# Fitting a minibinder to FliW

A phenylalanine sits on a strand of the flagellar assembly factor FliW, from Eubacteriales, with isoleucines nearby and polar loops around it. That patch is our site, and we approach it with a 94-residue helical minibinder. Every structure and binding effect here is computed, and none is measured.

Our target: MKIVFEKGLPGFENHKNFEISEIEENPKFKVVNSMDDKSVGFIAVSPFDIKKDYEIKLDADTINLLKIDKPEDVLLLNLVTLGKKLENSTVNLKAPLVMSVKNKLGVQLILQDDKYDIKEPLIGCGKDVSNF

Our starting binder: GKEEKEKKIEEIMEQLEEKLEELLELVKNPRFRVNIKHLILLVKDSFFIFIAKKIFENFFEAMKEKNKDNEKIQKILEKIKKLFEELVKLLKSQ

In silico complex, binder last:
Amino acid sequence: MKIVFEKGLPGFENHKNFEISEIEENPKFKVVNSMDDKSVGFIAVSPFDIKKDYEIKLDADTINLLKIDKPEDVLLLNLVTLGKKLENSTVNLKAPLVMSVKNKLGVQLILQDDKYDIKEPLIGCGKDVSNF
Amino acid sequence: GKEEKEKKIEEIMEQLEEKLEELLELVKNPRFRVNIKHLILLVKDSFFIFIAKKIFENFFEAMKEKNKDNEKIQKILEKIKKLFEELVKLLKSQ
């Protein structure tokens, strides 16, 4: 699936064309790769696989940028930061990728409240990778 | 049996990690080095092998082009590709 991030991503503002790849054998994970520079890529997960009640409010500017008609047109992904060991990996829940699949547009938001962490454990407390 | 298959999987994962370490020693471009370091972490756990393979596929051709004059890198890249292919076959065969 190809998505245009017209403002790029933080640290990669010159990279606008991204491909999001599904992994059939591990469907909770996505690979987000720059089409402008194939050496730039990220691992992402649905925030709902990390926190069931994950919720964001989109302001009018974001709704207009992405041309969102309905809440169900929105796809959310959050970037994974790999630790020195896989079990130390985290998810940035404070900075979701917000996308319209219908319009193939995306933006990375930085949430202004303190509800979610930048370094949320990828594998929750008392879980292991086989349960994720 | 099943125990021999798991042993083979572990052997291929070890070879894959070794070849990725060799690649990291040769590659100078910082962005490719980040990708290789991520692959090294991911291939330590069979759970992440399919993700690792996808990441490798995304930059394989770019790395071959950027290092087209380095035969050692070319050979290592082709070996890594074959190791991933063998590993995925074993993981999917059950």
């Amino acid at each position: 699936m190809k998505i245009v991030f017209e403002k790029g991503l933080p640290g990669f503002e010159n990279h606008k064309n991204f491909e999001i790849s599904e992994i059939e054998e591990n469907p909770k994970f996505k690979v987000v790769n720059s089409m402008d520079d194939k050496s730039v890529g990220f691992i992402a997960v649905s925030p709902f696989d990390i926190k069931k009640d994950y919720e964001i409010k989109l302001d009018a500017d974001t709704i207009n940028l992405l041309k969102i008609d309905k809440p169900e047109d929105v796809l959310l992904l959050n970037l994974v930061t790999l630790g020195k060991k896989l079990e130390n990996s985290t998810v940035n829940l404070k900075a979701p990728l917000v996308m319209s699949v219908k319009n193939k547009l995306g933006v990375q938001l930085i949430l202004q409240d303190d509800k979610y962490d930048i370094k949320e454990p990828l594998i929750g407390c008392g879980k292991d990778v086989s349960n994720f | 049996g099943k125990e021999e298959k798991e042993k083979k999987i572990e052997e291929i994962m070890e070879q894959l990690e070794e070849k990725l370490e060799e690649l990291l020693e040769l590659v100078k471009n910082p962005r490719f080095r980040v990708n290789i370091k991520h692959l090294i972490l991911l291939v330590k756990d069979s759970f992440f092998i399919f993700i690792a393979k996808k990441i490798f596929e995304n930059f394989f051709e770019a790395m071959k082009e950027k290092n087209k004059d380095n035969e050692k890198i070319q050979k290592i890249l082709e070996k890594i590709k074959k190791l991933f292919e063998e590993l995925v076959k074993l993981l999917k065969s059950q």

The binder's second helix lays H38, L41 and L42 against the target's L82. From its third helix, F47, F48 and I51 meet that phenylalanine, the target's F29, while K54, I55 and N58 follow the neighboring strands. In the fourth helix, K92 forms a salt bridge with the target's E25. Every swap is made in the binder, and each variant is compared with the current lead, initially this starting design.

## 1. F32L/N58K/A62G

With F32L/N58K/A62G, predicted binding is essentially unchanged. K58 trades asparagine's hydrogen bond to the target's N33 for one to S21 and a salt bridge with E19. But L32 only grazes the target's S39, G62 makes no lasting contact, and the binder's F48 leaves the target's F29. Gains and losses may cancel, and the lead stays.

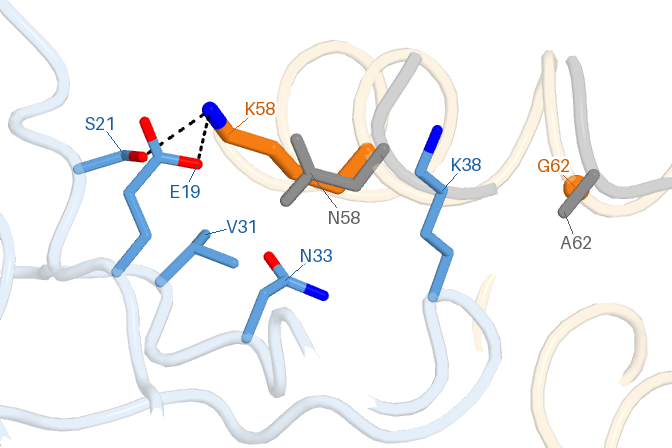
N58K and A62G near the target's E19, S21, N33 and K38, with old side chains gray, new ones orange and target residues blue. These views use one predicted model apiece and draw its polar contacts as dashes; the text counts only contacts that most of the models share.

## 2. R31Y/L41Y/D45Y

R31Y/L41Y/D45Y is a far poorer predicted binder. Y41 gains hydrogen bonds to the target's backbone at K85 and L86, and Y45 still touches L86. However, Y31 lacks arginine's contact with the target's F12, and the binder's F48 leaves the target's V129. Perhaps the bulky rings fit awkwardly, but we cannot single one out.

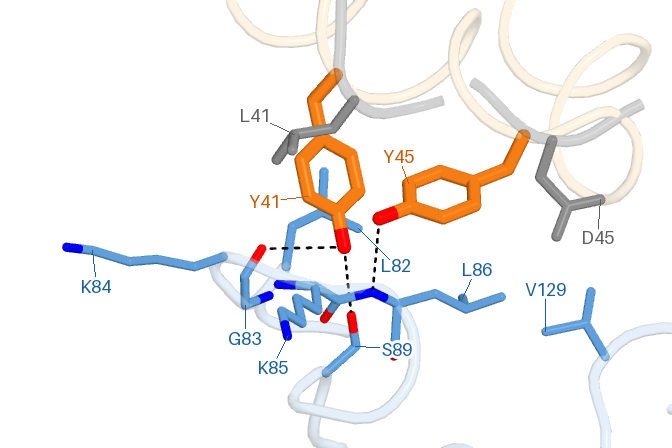
L41Y and D45Y beside the target's L82, K84, K85 and L86.

## 3. R31V/F32L/F47Y

Predicted binding holds steady with R31V/F32L/F47Y, so the lead stays. V31 keeps the target's S39 but gives up F12 and V40, and L32 hardly reaches S39. Y47 preserves phenylalanine's contacts and adds the target's S130. Arginine's long reach at position 31 appears dispensable in this combination.

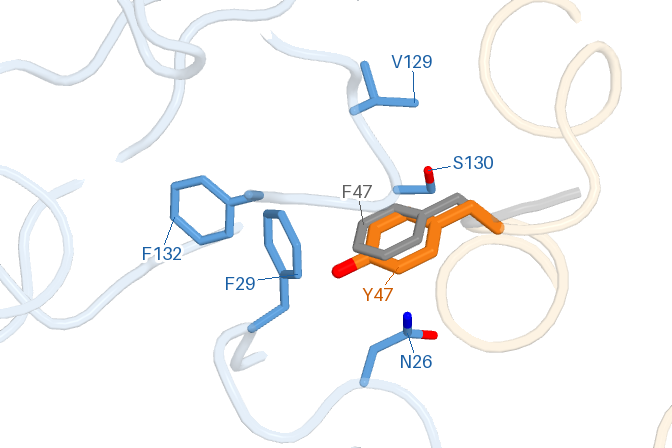
F47Y among the target's N26, F29, V129, S130 and F132.

## 4. F47R

F47R is predicted to strengthen binding, and it becomes the current lead. The backbone hydrogen bond to the target's N26 survives, while the side chain leaves F29 and V129 for F132. A long, flexible, charged residue may suit this loop-lined edge, where its stem can touch the target and its tip can stay in water.

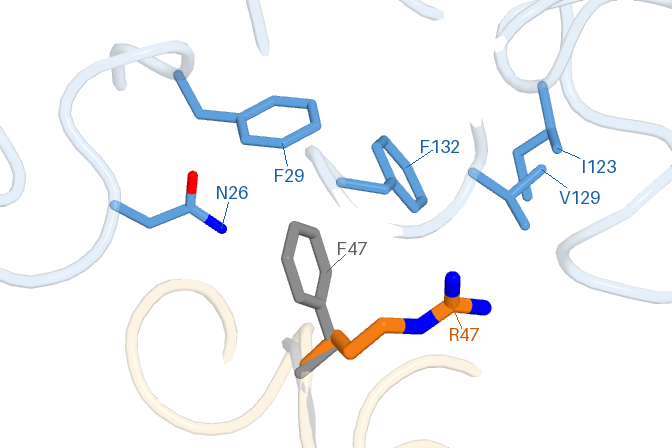
F47R with the target's N26, F29, V129 and F132.

## 5. R47K/F59L

R47K/F59L gives a better predicted binder, and we carry both swaps forward. K47 only brushes the target's N26 and F132, whereas L59 settles against S39, which phenylalanine scarcely reached. The binder's N58 gains a hydrogen bond to the target's S21, and its D45 leaves L86. Leucine may fit more snugly, though the paired swaps share the credit.

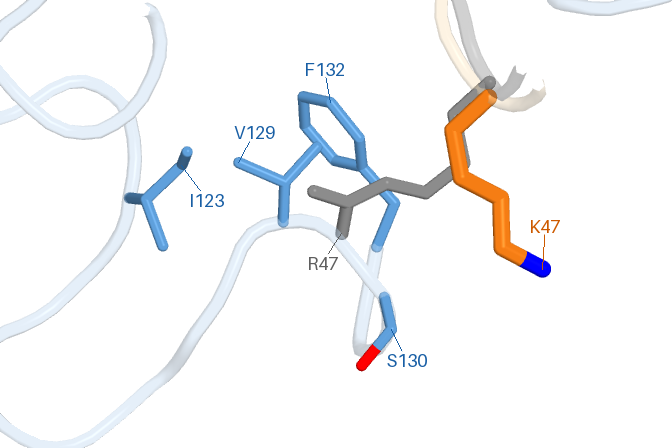
R47K near the target's I123, V129, S130 and F132.

## 6. E6K

E6K makes no appreciable difference to predicted binding. Neither residue holds a contact with the target from this spot in the first helix, which probably explains why reversing the charge matters so little. We keep E6.

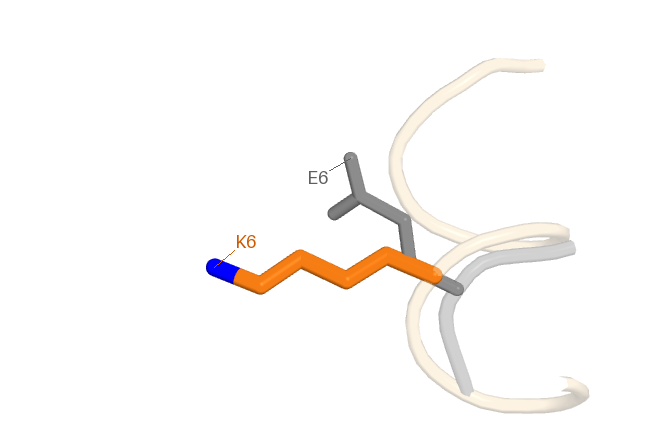
E6K, with no target residue close enough to be drawn.

## 7. F48L/Q94L

F48L/Q94L is predicted to weaken binding sharply. L48 still touches the target's L86, and the binder's last residue, 94, stays clear of the target either way. The binder's K47 gains hydrogen bonds, but its L41 loses the target's L86 and its N58 loses the bond to S21. We may suspect the smaller side chain at 48, though this pair cannot establish that.

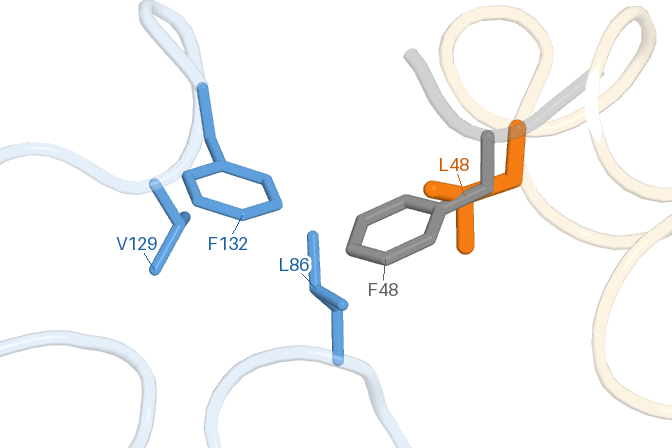
F48L beside the target's L86, V129 and F132.

## 8. F48I/F50K

F48I/F50K also yields a much poorer predicted binder. The pose shifts: I48 meets the target's K85 and L86, while K50 gives up phenylalanine's contact with E25. The binder's D45 comes close to the target's like-charged E87, and the second helix loses its hold on S39 and part of its hold on L82. The two rings may have helped keep the binder seated.

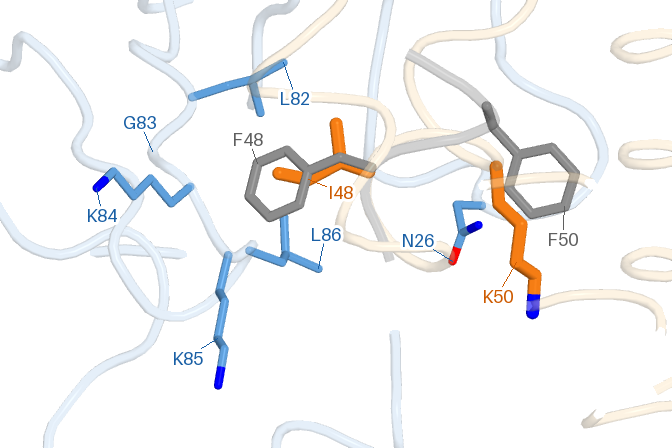
F48I and F50K near the target's N26, L82, K85 and L86, with the old binder laid onto the new pose.

## 9. R31S/N35T

R31S/N35T is predicted to diminish binding. In the current lead, both positions hydrogen-bond to the backbone of the target's S39. T35 keeps its bond, but the short S31 merely touches S39, and the binder's N58 loses its bond to the target's S21. These losses may contribute, though we cannot apportion them between the swaps.

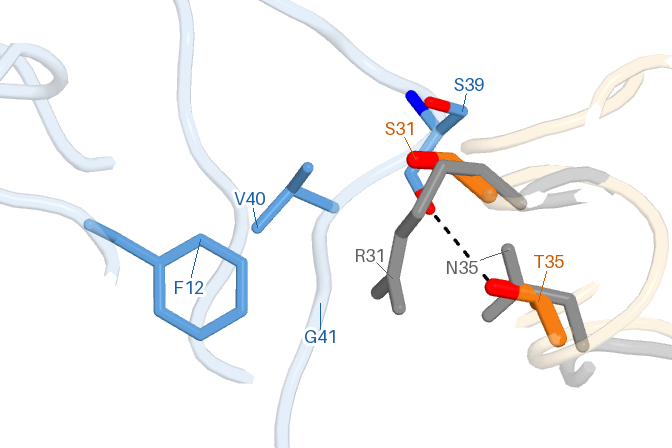
R31S and N35T by the target's F12, S39, V40 and G41.

## 10. N35Q/L42F

N35Q/L42F is neither a better nor a poorer predicted binder, and the lead stands. The longer Q35 bonds to the target's backbone at G41 as well as S39, and F42 adds L86 to leucine's partners, I43 and L82. Meanwhile the binder's I51 leaves the target's I43, and its N58 loses its hydrogen bonds. Extra reach in one helix seems to be paid for in the next.

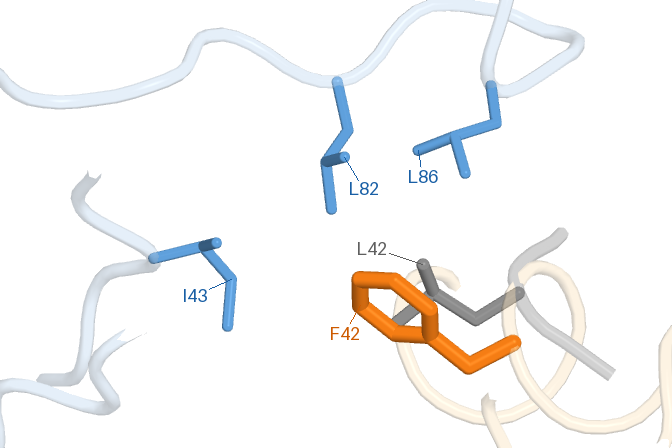
L42F against the target's I43, L82 and L86.

## 11. R31H/I55Y/Q94L

R31H/I55Y/Q94L is predicted to boost binding, and all three swaps enter the lead. H31 rests against the target's S39 without arginine's hydrogen bond. Y55 keeps the target's I43 but drops V31, and L94 makes no steady contact. These contacts do not explain the gain, and no swap can claim it alone.

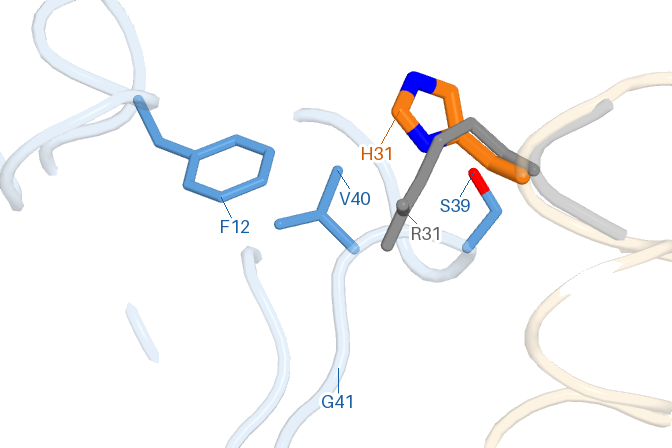
R31H near the target's F12, S39, V40 and G41.

## 12. I51M/K92Y

I51M/K92Y greatly weakens predicted binding. M51 meets the same target residues as isoleucine, I23, F29 and I43, although the binder's L42 loses I43. Y92 replaces the salt bridge to the target's E25 with a hydrogen bond. The lost charge pairing could be costly, as could a floppier side chain in the hydrophobic center.

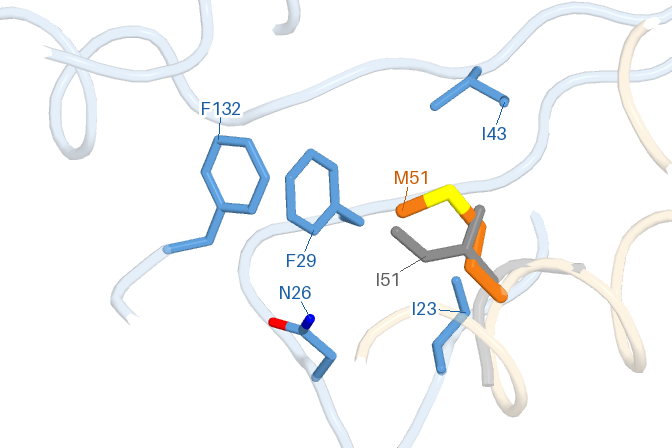
I51M among the target's I23, F29 and I43.

## 13. L41N/K47S/L59I

L41N/K47S/L59I is a far poorer predicted binder. In the lead, K47 lies against the target's V129 and S130, while L41 and L59 only skim the target. The variant cannot be placed on FliW with any confidence, so we have no new contacts to interpret. Serine may lack the reach that position 47 needs, but the other swaps could matter too.

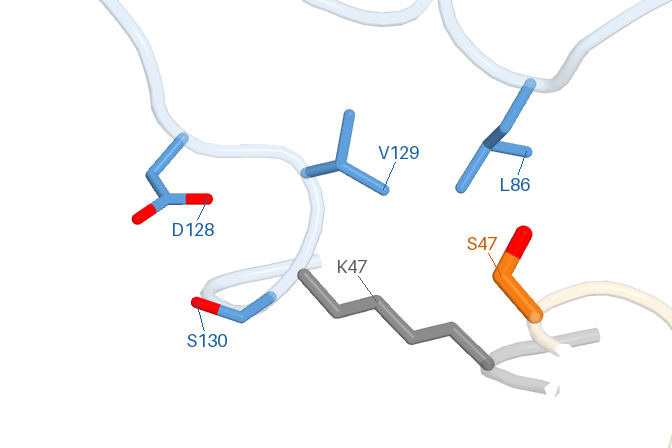
K47S near the target's L86, D128, V129 and S130.

## 14. K47R

Going back to arginine with K47R leaves predicted binding about level, so lysine stays. R47 keeps the target's V129 and exchanges S130 for F132, while the binder's D45 regains the target's L86. Either long, basic side chain seems to serve here.

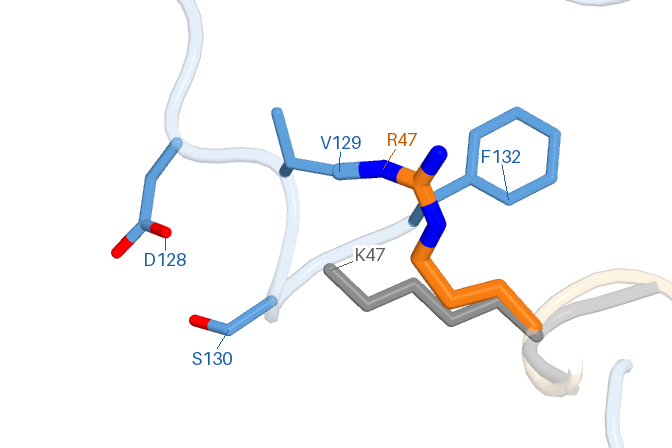
K47R beside the target's V129, S130 and F132.

## 15. N35H/F50K/K54M

N35H/F50K/K54M is predicted to diminish binding severely. It alters the binder's hydrogen bond donor to the target's S39, its ring against E25, and the lysine lying across S21, I23 and V31. No reliable pose emerges to show what takes their place. F50K has now appeared in two large predicted losses, though never alone.

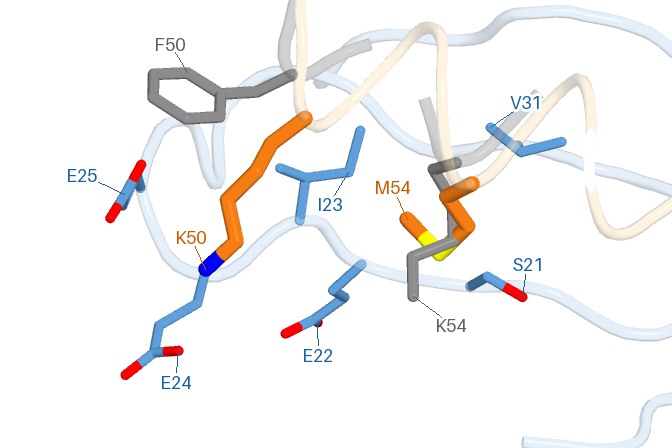
K54M and F50K along the target's S21, I23, E25 and V31.

## 16. F48L

On its own, F48L makes a poorer predicted binder. The lead's F48 touches both L86 and F132 of the target, whereas leucine reaches only L86, and the binder's K47 also slips off the target's V129. The broad ring probably fills this hydrophobic space better, which fits the earlier leucine and isoleucine variants.

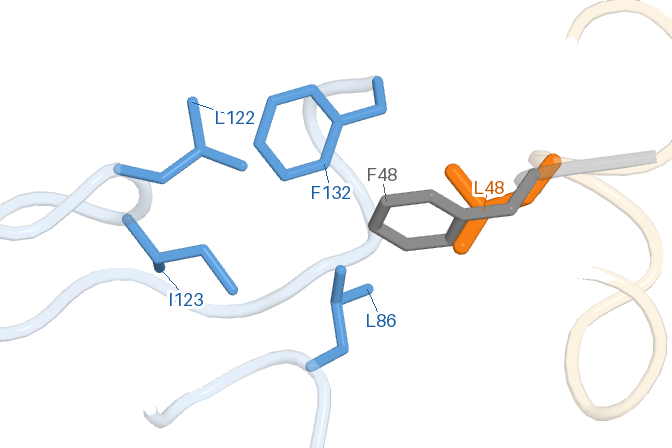
F48L among the target's L86, L122, I123 and F132.

## What FliW asks of a binder

The best design overall is variant 11, which carries R31H/F47K/I55Y/F59L/Q94L relative to the start. It is a far better predicted binder than that starting design, and its interface is modelled with confidence.

Its sequence: GKEEKEKKIEEIMEQLEEKLEELLELVKNPHFRVNIKHLILLVKDSKFIFIAKKYFENLFEAMKEKNKDNEKIQKILEKIKKLFEELVKLLKSL

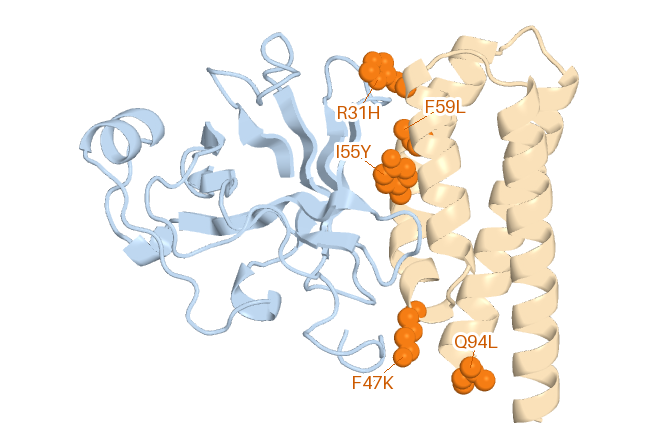
The whole final complex, with the target pale blue, the binder pale orange and side chains that differ from the start as orange spheres.

The predictions favor a hydrophobic center, with the binder's L42, I51 and Y55 gathered around the target's I43, and I51 also covering I23 and F29. The clearest preferences come from single swaps: phenylalanine at binder position 48, against the target's L86 and F132, and a long, basic residue at 47, beside the V129 loop.

At the rim, the favored design keeps hydrogen-bonding side chains at binder positions 35, for the target's S39 backbone, and 58, for S21 and N33. Its H31, F32 and H38 meet the target's S39 and L82, its K54 lies across the strands, and its F50 and K92 attend to the target's E25. These assignments are less certain, since none is tested alone.

The predictions argue against shrinking the binder's F48. More tentatively, they disfavor lysine at 50, serine at 47, losing the charge at 92 alongside a change at 51, and loading positions 31, 41 and 45 with tyrosines together.